The starting design was a 67-residue minibinder modelled against a META domain-containing protein from Alphaproteobacteria.

Target: MSRPLCLTALLLALPLPAPAQDFTTAAEVKPILTATKDQWVAIREYDGKDLIYFTNLLAWRCGLTQVAWGINGGAAETAMPMEPCHEGEAQPNALKMEEMLPYAEAPLGSIASLTVAVTFDDGSVETASYERKAVLMP

Starting design: DEEDEELLEILKDMLYQNLQSVLKYKGKDDVEITIELTDDGFEFSYDTDDPDVKKLIDHLLNVFPDD

The binder's first helix ran across the target's strand residues Arg44 and Tyr53 and its helical residues Thr55, Asn56 and Thr36. Its second helix lay against target Phe23 and Trp60, and its tail followed the target loop around Leu95. All structures were computed, and each substitution's effect was inferred from the predicted interface rather than measured. Each round altered the best binder so far, called the template.

## Round 1

N18Q, F44H and F64E came first. Binder Asn18 had rested on target Asn56, Phe44 had no lasting contact, and Phe64 had lain against target Thr55, Leu95 and Met97. Predicted binding was better, and this became the template.

Gln18 hydrogen-bonded to target Trp60 and the Asn56 backbone, probably helped by its extra reach. Glu64 gave up the aromatic packing but paired backbones with target Leu95, while His44 stayed off the interface.

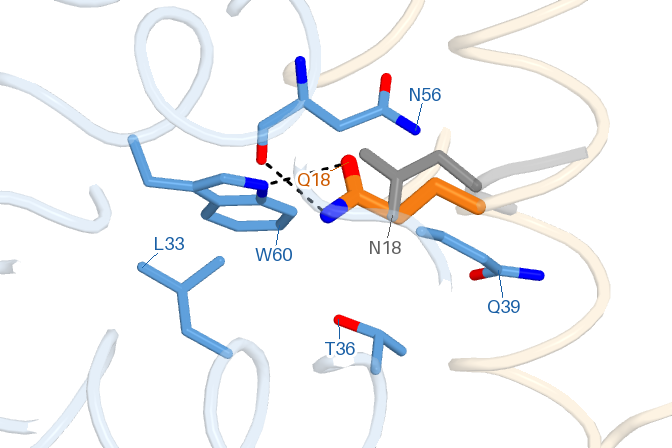
N18Q near target Thr36, Asn56 and Trp60, with the old side chain gray, the new one orange and target residues blue. Dashes in these pictures mark polar contacts in a single prediction; the text counts only contacts that most of the models share.

## Round 2

L15R, Q17L and L60V changed binder residues that had, respectively, contacted target Thr55, grazed Gln39 and leaned on Trp60. Judged against the template, they gave greatly diminished predicted binding.

The binder shifted. Leu17 reached target Ala42, Tyr53 and Met137, and Val60 still met Trp60, but Arg15 found no stable partner and binder Glu6 lost its salt bridge to target Arg44. The new packing apparently could not offset the displacement.

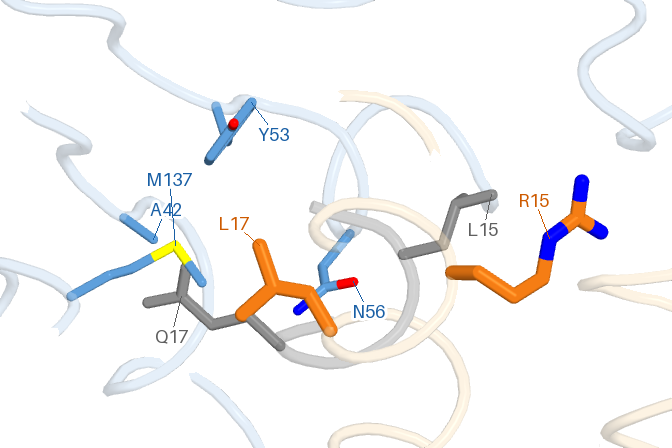
Q17L and L15R, superimposed, with target Ala42, Tyr53, Asn56 and Met137.

## Round 3

Next came E3D, Q18I and L60Y. Binder Glu3 had skimmed target Tyr46, Gln18 had bonded to target Asn56 and Trp60, and Leu60 had packed against that tryptophan. Predicted binding fell sharply.

No reliable placement emerged. Isoleucine cannot make glutamine's side-chain hydrogen bonds, and tyrosine may have crowded target Trp60, but neither explanation could be checked.

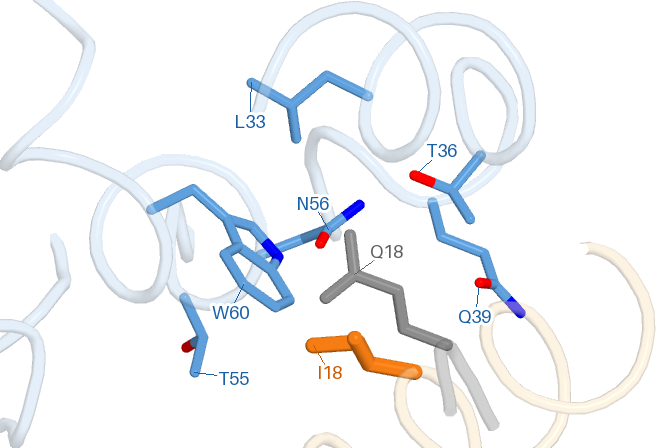
Q18I beside target Thr36, Gln39, Asn56 and Trp60.

## Round 4

L56I, H59E and D66G followed. Binder Leu56 had touched target Phe23 and Trp60, His59 had bonded to target Asp22, Gln91 and Asn93, and Asp66 had sat near the like-charged target Glu98. The set was predicted to be roughly affinity-neutral, and the template stayed.

Ile56 retained only target Phe23, Glu59 still bonded to Asn93, and Gly66 preserved a backbone bond to Lys96. Relief of charge repulsion may have balanced the lost contacts.

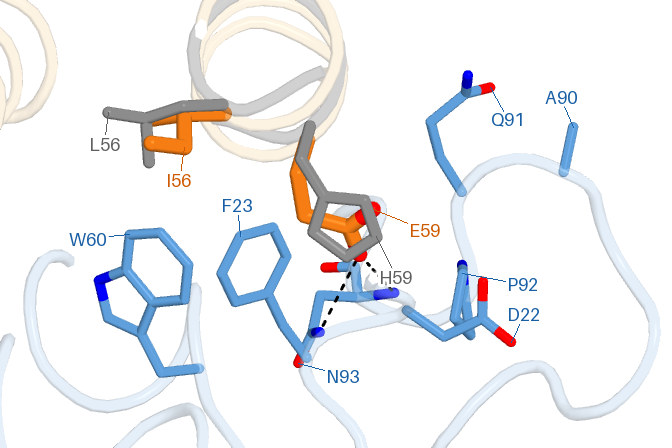
H59E and L56I among target Asp22, Phe23, Trp60 and Asn93.

## Round 5

This round combined D52K, K55R and P65D. Binder Asp52 had brushed target Gln21, Lys55 had engaged Gln21 and formed a salt bridge with target Asp22, and Pro65 had rested on target Met97. These substitutions rendered the binder far less potent in the prediction.

Arg55 moved to target Ala20, while Lys52 and Asp65 held nothing consistently. The tail lost backbone bonds to target Leu95 and Lys96. Keeping a positive charge was seemingly insufficient to keep the salt bridge.

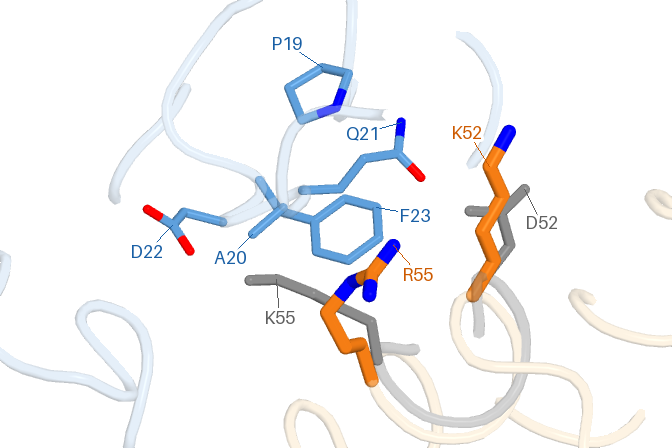
K55R and D52K with target Ala20, Gln21 and Asp22.

## Round 6

Q17K, S21T and H59S were tried together. Binder Gln17 had grazed target Gln39, Ser21 had hydrogen-bonded to it, and His59 had lain among target Asp22, Phe23 and Gln91 to Asn93. According to the structural model, binding increased, and all three were carried forward.

Lys17 settled against target Gln39. Thr21 kept its hydrogen bond and added packing on target Thr36, while binder Gln18 gained bonds to both residues. Ser59 touched only target Phe23, so a snugger first helix may have outweighed the histidine's lost contacts.

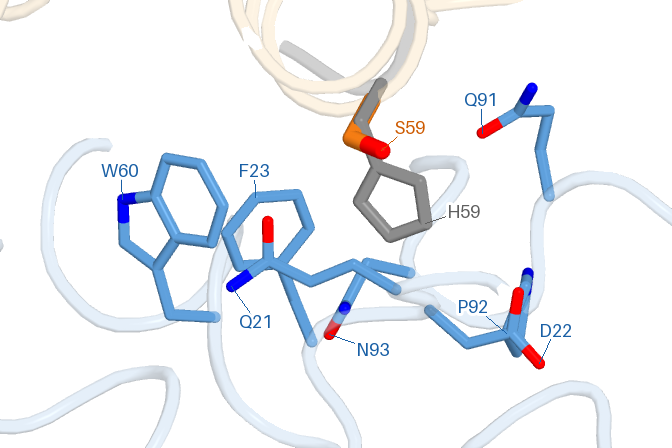
H59S near target Asp22, Phe23, Gln91 and Asn93.

## Round 7

K17I, N62V and D66V introduced branched hydrophobic residues. Binder Lys17 had leaned on target Gln39, Asn62 had paired backbones with target Leu95, and Asp66 had touched target Lys96 and Glu98. Predicted binding was far worse than the template's.

The binder sat differently, with Ile17 on target Tyr53 and Thr55 and the valines making little contact. As with Leu17 earlier, a hydrophobic side chain may have drawn the helix toward another patch.

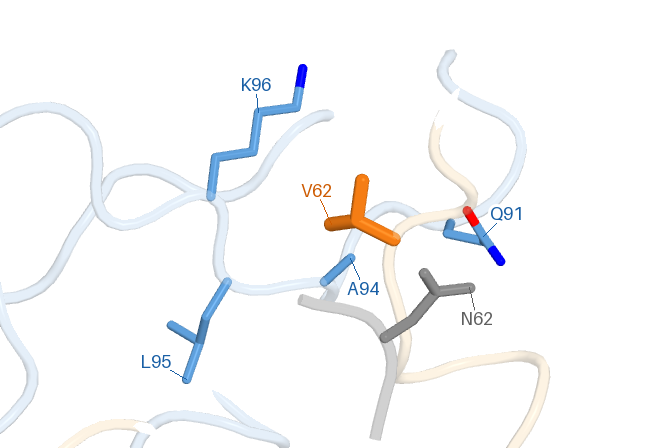
N62V, superimposed, with target Gln91, Ala94, Leu95 and Lys96.

## Round 8

The next substitutions were K55H, D58H and N62W. Binder Lys55 had paired with target Asp22, Asp58 had skimmed target Gln91, and Asn62 had nestled against Gln91 and Ala94. Relative to the template, modelled binding was much diminished.

His58 gained a backbone bond to target Gln91, but His55, usually uncharged, made no salt bridge. Trp62 hardly reached the loop, and binder Glu64 lost its bond to target Leu95, suggesting that the bulky ring dislodged the tail.

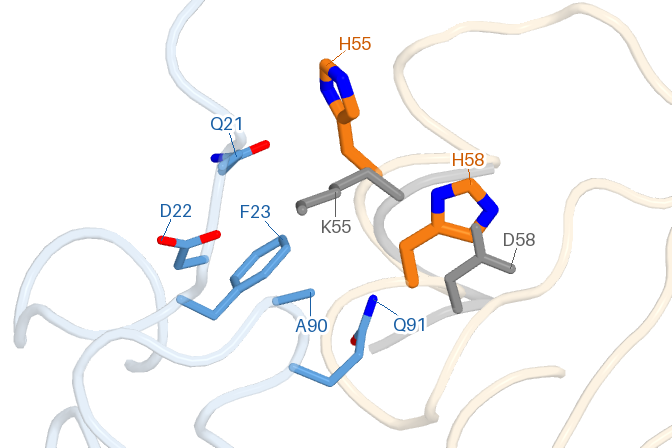
K55H and D58H beside target Gln21, Asp22 and Gln91.

## Round 9

E3Y, L8F and K17M all lay in the first helix. Binder Glu3 and Leu8 had only brushed target Tyr46 and Met97, respectively, while Lys17 had rested on target Gln39. Expected binding went down steeply.

Phe8 packed against target Met97, Tyr3 grazed Leu101, and Met17 loosened from Gln39. These modest changes do not explain so large a drop.

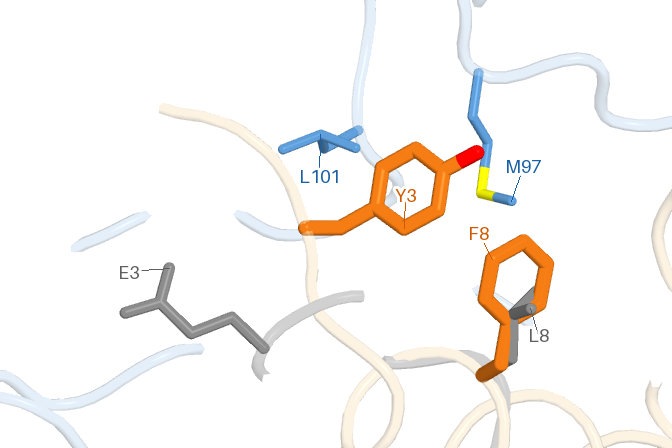
E3Y and L8F, superimposed, with target Met97 and Leu101.

## Round 10

L8T, K55R and E64D altered the binder's light touch on target Met97, its salt bridge to Asp22 and a residue bonded to the Leu95 backbone. The combination was predicted to be affinity-reducing.

Thr8 and Asp64 had no lasting partners, and Arg55 again missed the salt bridge. Binder Asn62 also let go of target Leu95, so even conservative substitutions appeared able to unsettle the tail.

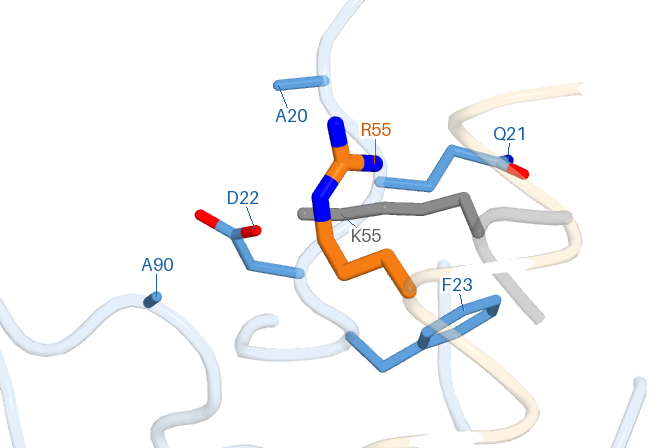
K55R near target Ala20, Gln21, Asp22 and Ala90.

## Round 11

M14Q, S59Y and P65M came next. Binder Met14 had lain across target Ala42, Tyr53, Thr55 and Asn56, Ser59 against Phe23, and Pro65 against Met97. They made the binder less potent in the model.

Gln14 hydrogen-bonded to target Thr55 but lost Ala42. Tyr59 spread onto target Asp22, Gln91 and Pro92, while Met65 made only glancing contact. Burying a polar amide at position 14 may have cost more than the new contacts returned.

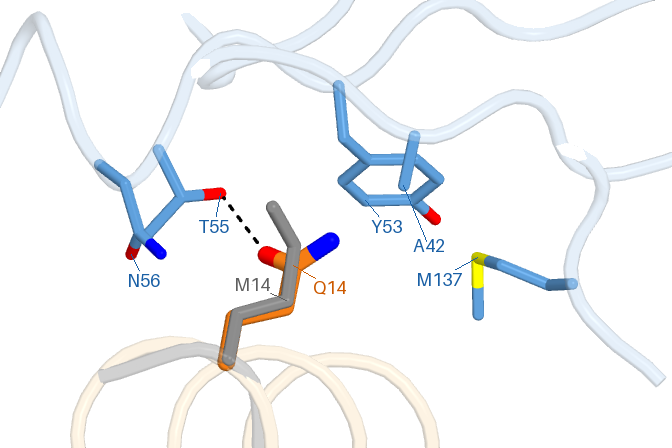
M14Q among target Ala42, Tyr53, Thr55 and Asn56.

## Round 12

K55Q, D58Y and D67Q removed three charges. Binder Lys55 had paired with target Asp22, Asp58 had grazed target Gln91, and Asp67 had been free. The model indicated a large decrease in binding.

Gln55 bonded to the target's Gln21 backbone, Tyr58 engaged Gln91, and Gln67 remained free. Losing both the salt bridge and the tail's Asn62 bond to target Leu95 probably outweighed these additions.

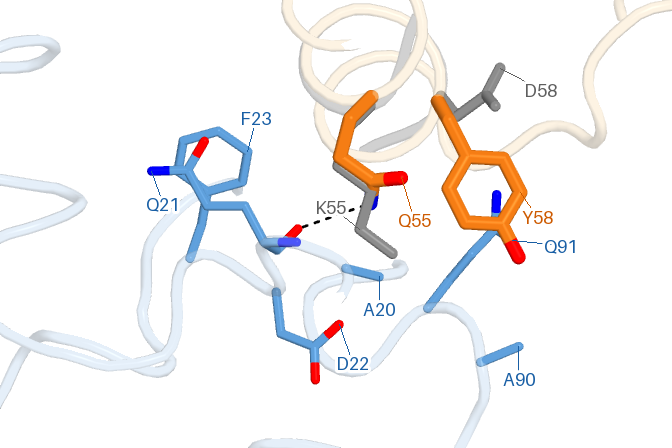
K55Q and D58Y with target Gln21, Asp22 and Gln91.

## Round 13

I10W, K55Q and V63M touched separate regions. Binder Ile10 had fitted against target Arg44, Tyr53 and Met137, Lys55 against Gln21 and Asp22, and Val63 against Leu95. The prediction was far worse than for the template.

The binder could not be placed with confidence. Tryptophan may have overfilled the isoleucine's site, though K55Q had already appeared in another much poorer design.

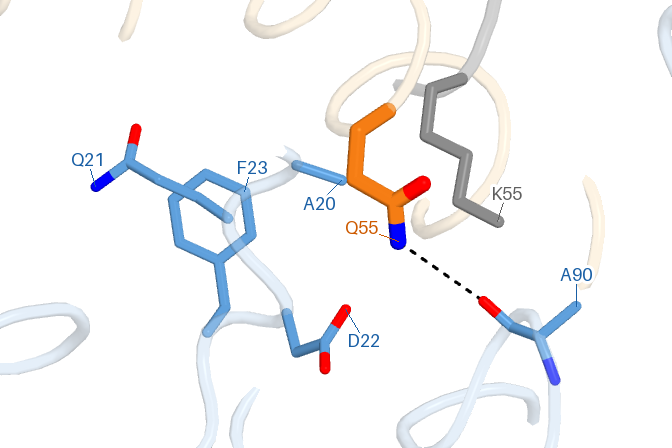
K55Q beside target Gln21, Asp22 and Phe23.

## Round 14

This round made L11S, T21I and D66K. Binder Leu11 had contacted target Thr55, Met97 and Pro102, Thr21 had bonded to Gln39, and Asp66 had neighbored Glu98. Against the template, predicted binding was greatly diminished.

Ser11 bonded to target Thr55 but no longer reached Met97 or Pro102, a likely costly loss of hydrophobic packing. Ile21 kept its packing without the hydrogen bond, and Lys66 formed no salt bridge with target Glu98.

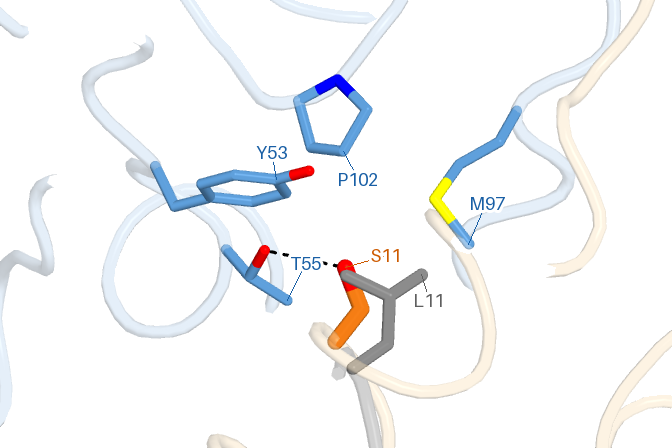
L11S near target Tyr53, Thr55, Met97 and Pro102.

## Round 15

L15N, D58Y and S59M replaced binder residues that had, respectively, rested on target Thr55, skimmed Gln91 and touched Phe23. Computed binding dropped a long way.

Tyr58 engaged target Gln91, and Met59 added Trp60 and Asn93. However, Asn15 scarcely met target Thr55, and binder Lys17 and Gln18 lost contacts with target Gln39. The first helix seemed to loosen as the second gained contacts.

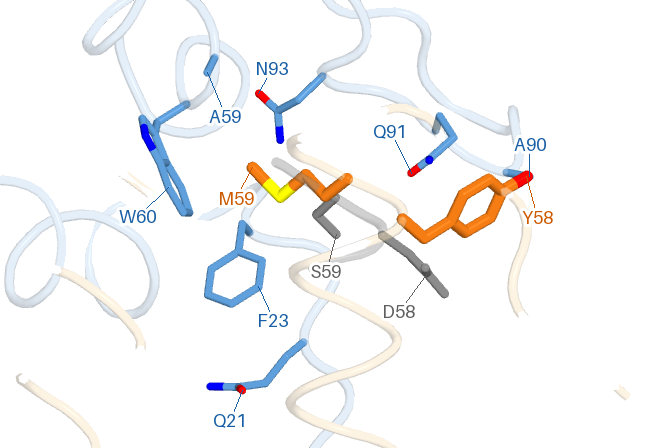
S59M and D58Y with target Phe23, Trp60, Gln91 and Asn93.

## Round 16

L11F, Q18L and D67S followed. Binder Leu11 had sat against target Thr55, Met97 and Pro102, Gln18 had bonded to target Thr36, Gln39, Asn56 and Trp60, and Asp67 had no regular partner. The model classed the set as strongly affinity-reducing.

As with Ile18, no dependable complex appeared. The missing amide was a plausible cause, although Phe11 may also have been too large.

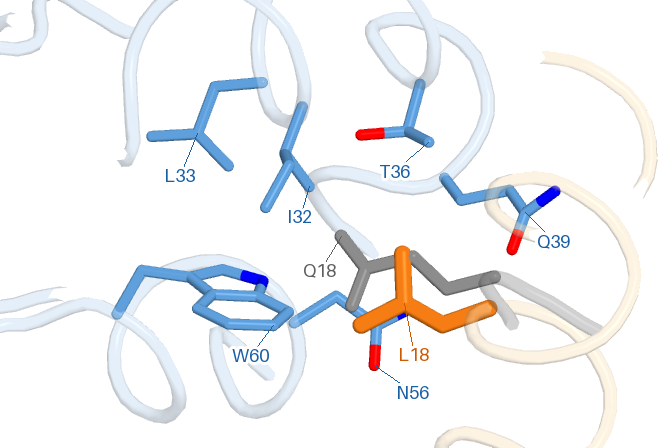
Q18L among target Thr36, Gln39, Asn56 and Trp60.

## Round 17

M14L, N62S and P65V were combined. Binder Met14 had spanned target Ala42, Tyr53, Thr55 and Asn56, Asn62 had bonded to the Leu95 backbone, and Pro65 had touched Met97. They rendered the binder more potent in the prediction, giving a new template.

Leu14 kept target Tyr53 and a backbone bond to Asn56, Ser62 preserved the asparagine's contacts, and Val65 grazed target Lys96 and Met97. The contacts alone do not explain the gain, though leucine's lower flexibility may have helped.

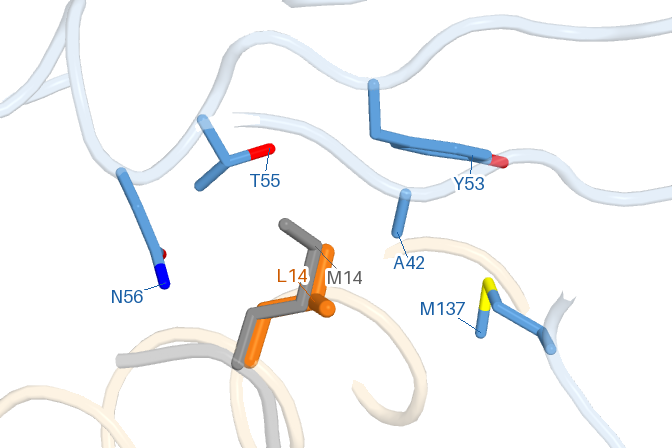
M14L with target Ala42, Tyr53, Thr55 and Asn56.

## Round 18

E6K, L14A and L56F changed the binder's salt bridge to target Arg44, its packing on Tyr53, and its contact with Phe23 and Trp60. According to the model, binding decreased greatly.

The binder took a different orientation. Lys6 lay against the like-charged target Arg44, Ala14 touched only Thr55, and Phe56 lost steady contact. Charge reversal and poorly sized side chains could each have contributed.

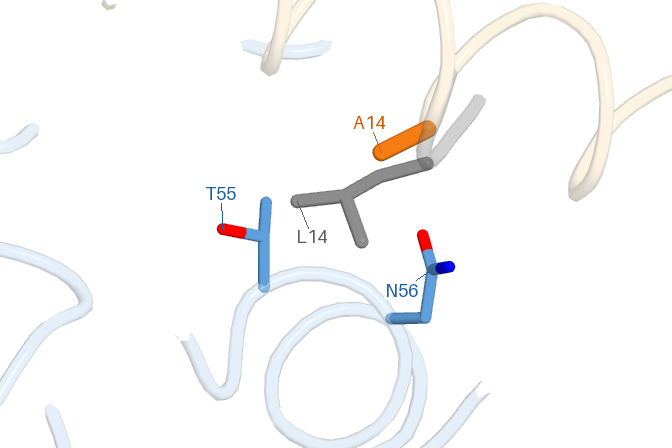
L14A, superimposed, with target Thr55 and Asn56.

## The resulting design

The best design came from round 17 and carried M14L, Q17K, N18Q, S21T, F44H, H59S, N62S, F64E and P65V. Its predicted interface was confident, and its predicted binding far better than the start's.

Final design: DEEDEELLEILKDLLYKQLQTVLKYKGKDDVEITIELTDDGFEHSYDTDDPDVKKLIDSLLSVEVDD

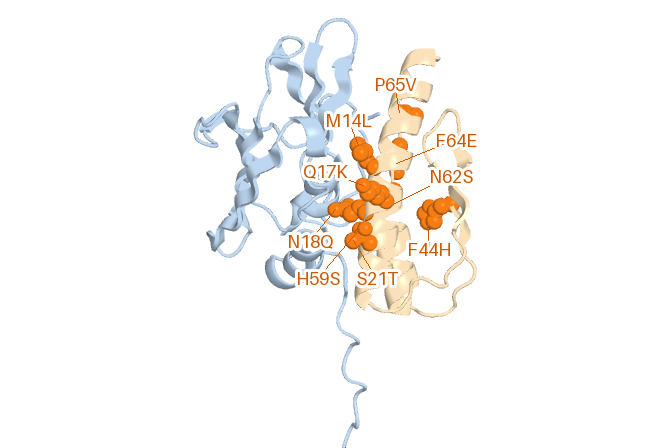
The final complex, with the target pale blue, the binder pale orange and the substituted side chains as orange spheres.

Because substitutions always came in groups, individual preferences remain inferences. The predictions favored medium-sized hydrophobic residues at binder positions 10, 11, 14 and 15, covering the target surface around Tyr53, Thr55 and Met97, with Glu6 pairing with target Arg44. Further along, they favored polar side chains: Gln18 bonding to target Thr36, Asn56 and Trp60, and Lys17 and Thr21 beside target Gln39.

On the second helix, the predictions favored Lys55 near target Gln21 and Asp22, leucines at 56 and 60 against target Phe23 and Trp60, and a small serine at 59. In the tail, they favored a small polar residue at 62 and glutamate at 64, both pairing backbones with target Leu95. They disfavored hydrophobic replacements at 17 and 18, aromatic bulk at the aliphatic packing positions, and added contacts that came at the expense of the first helix's seating or the tail's backbone bonds.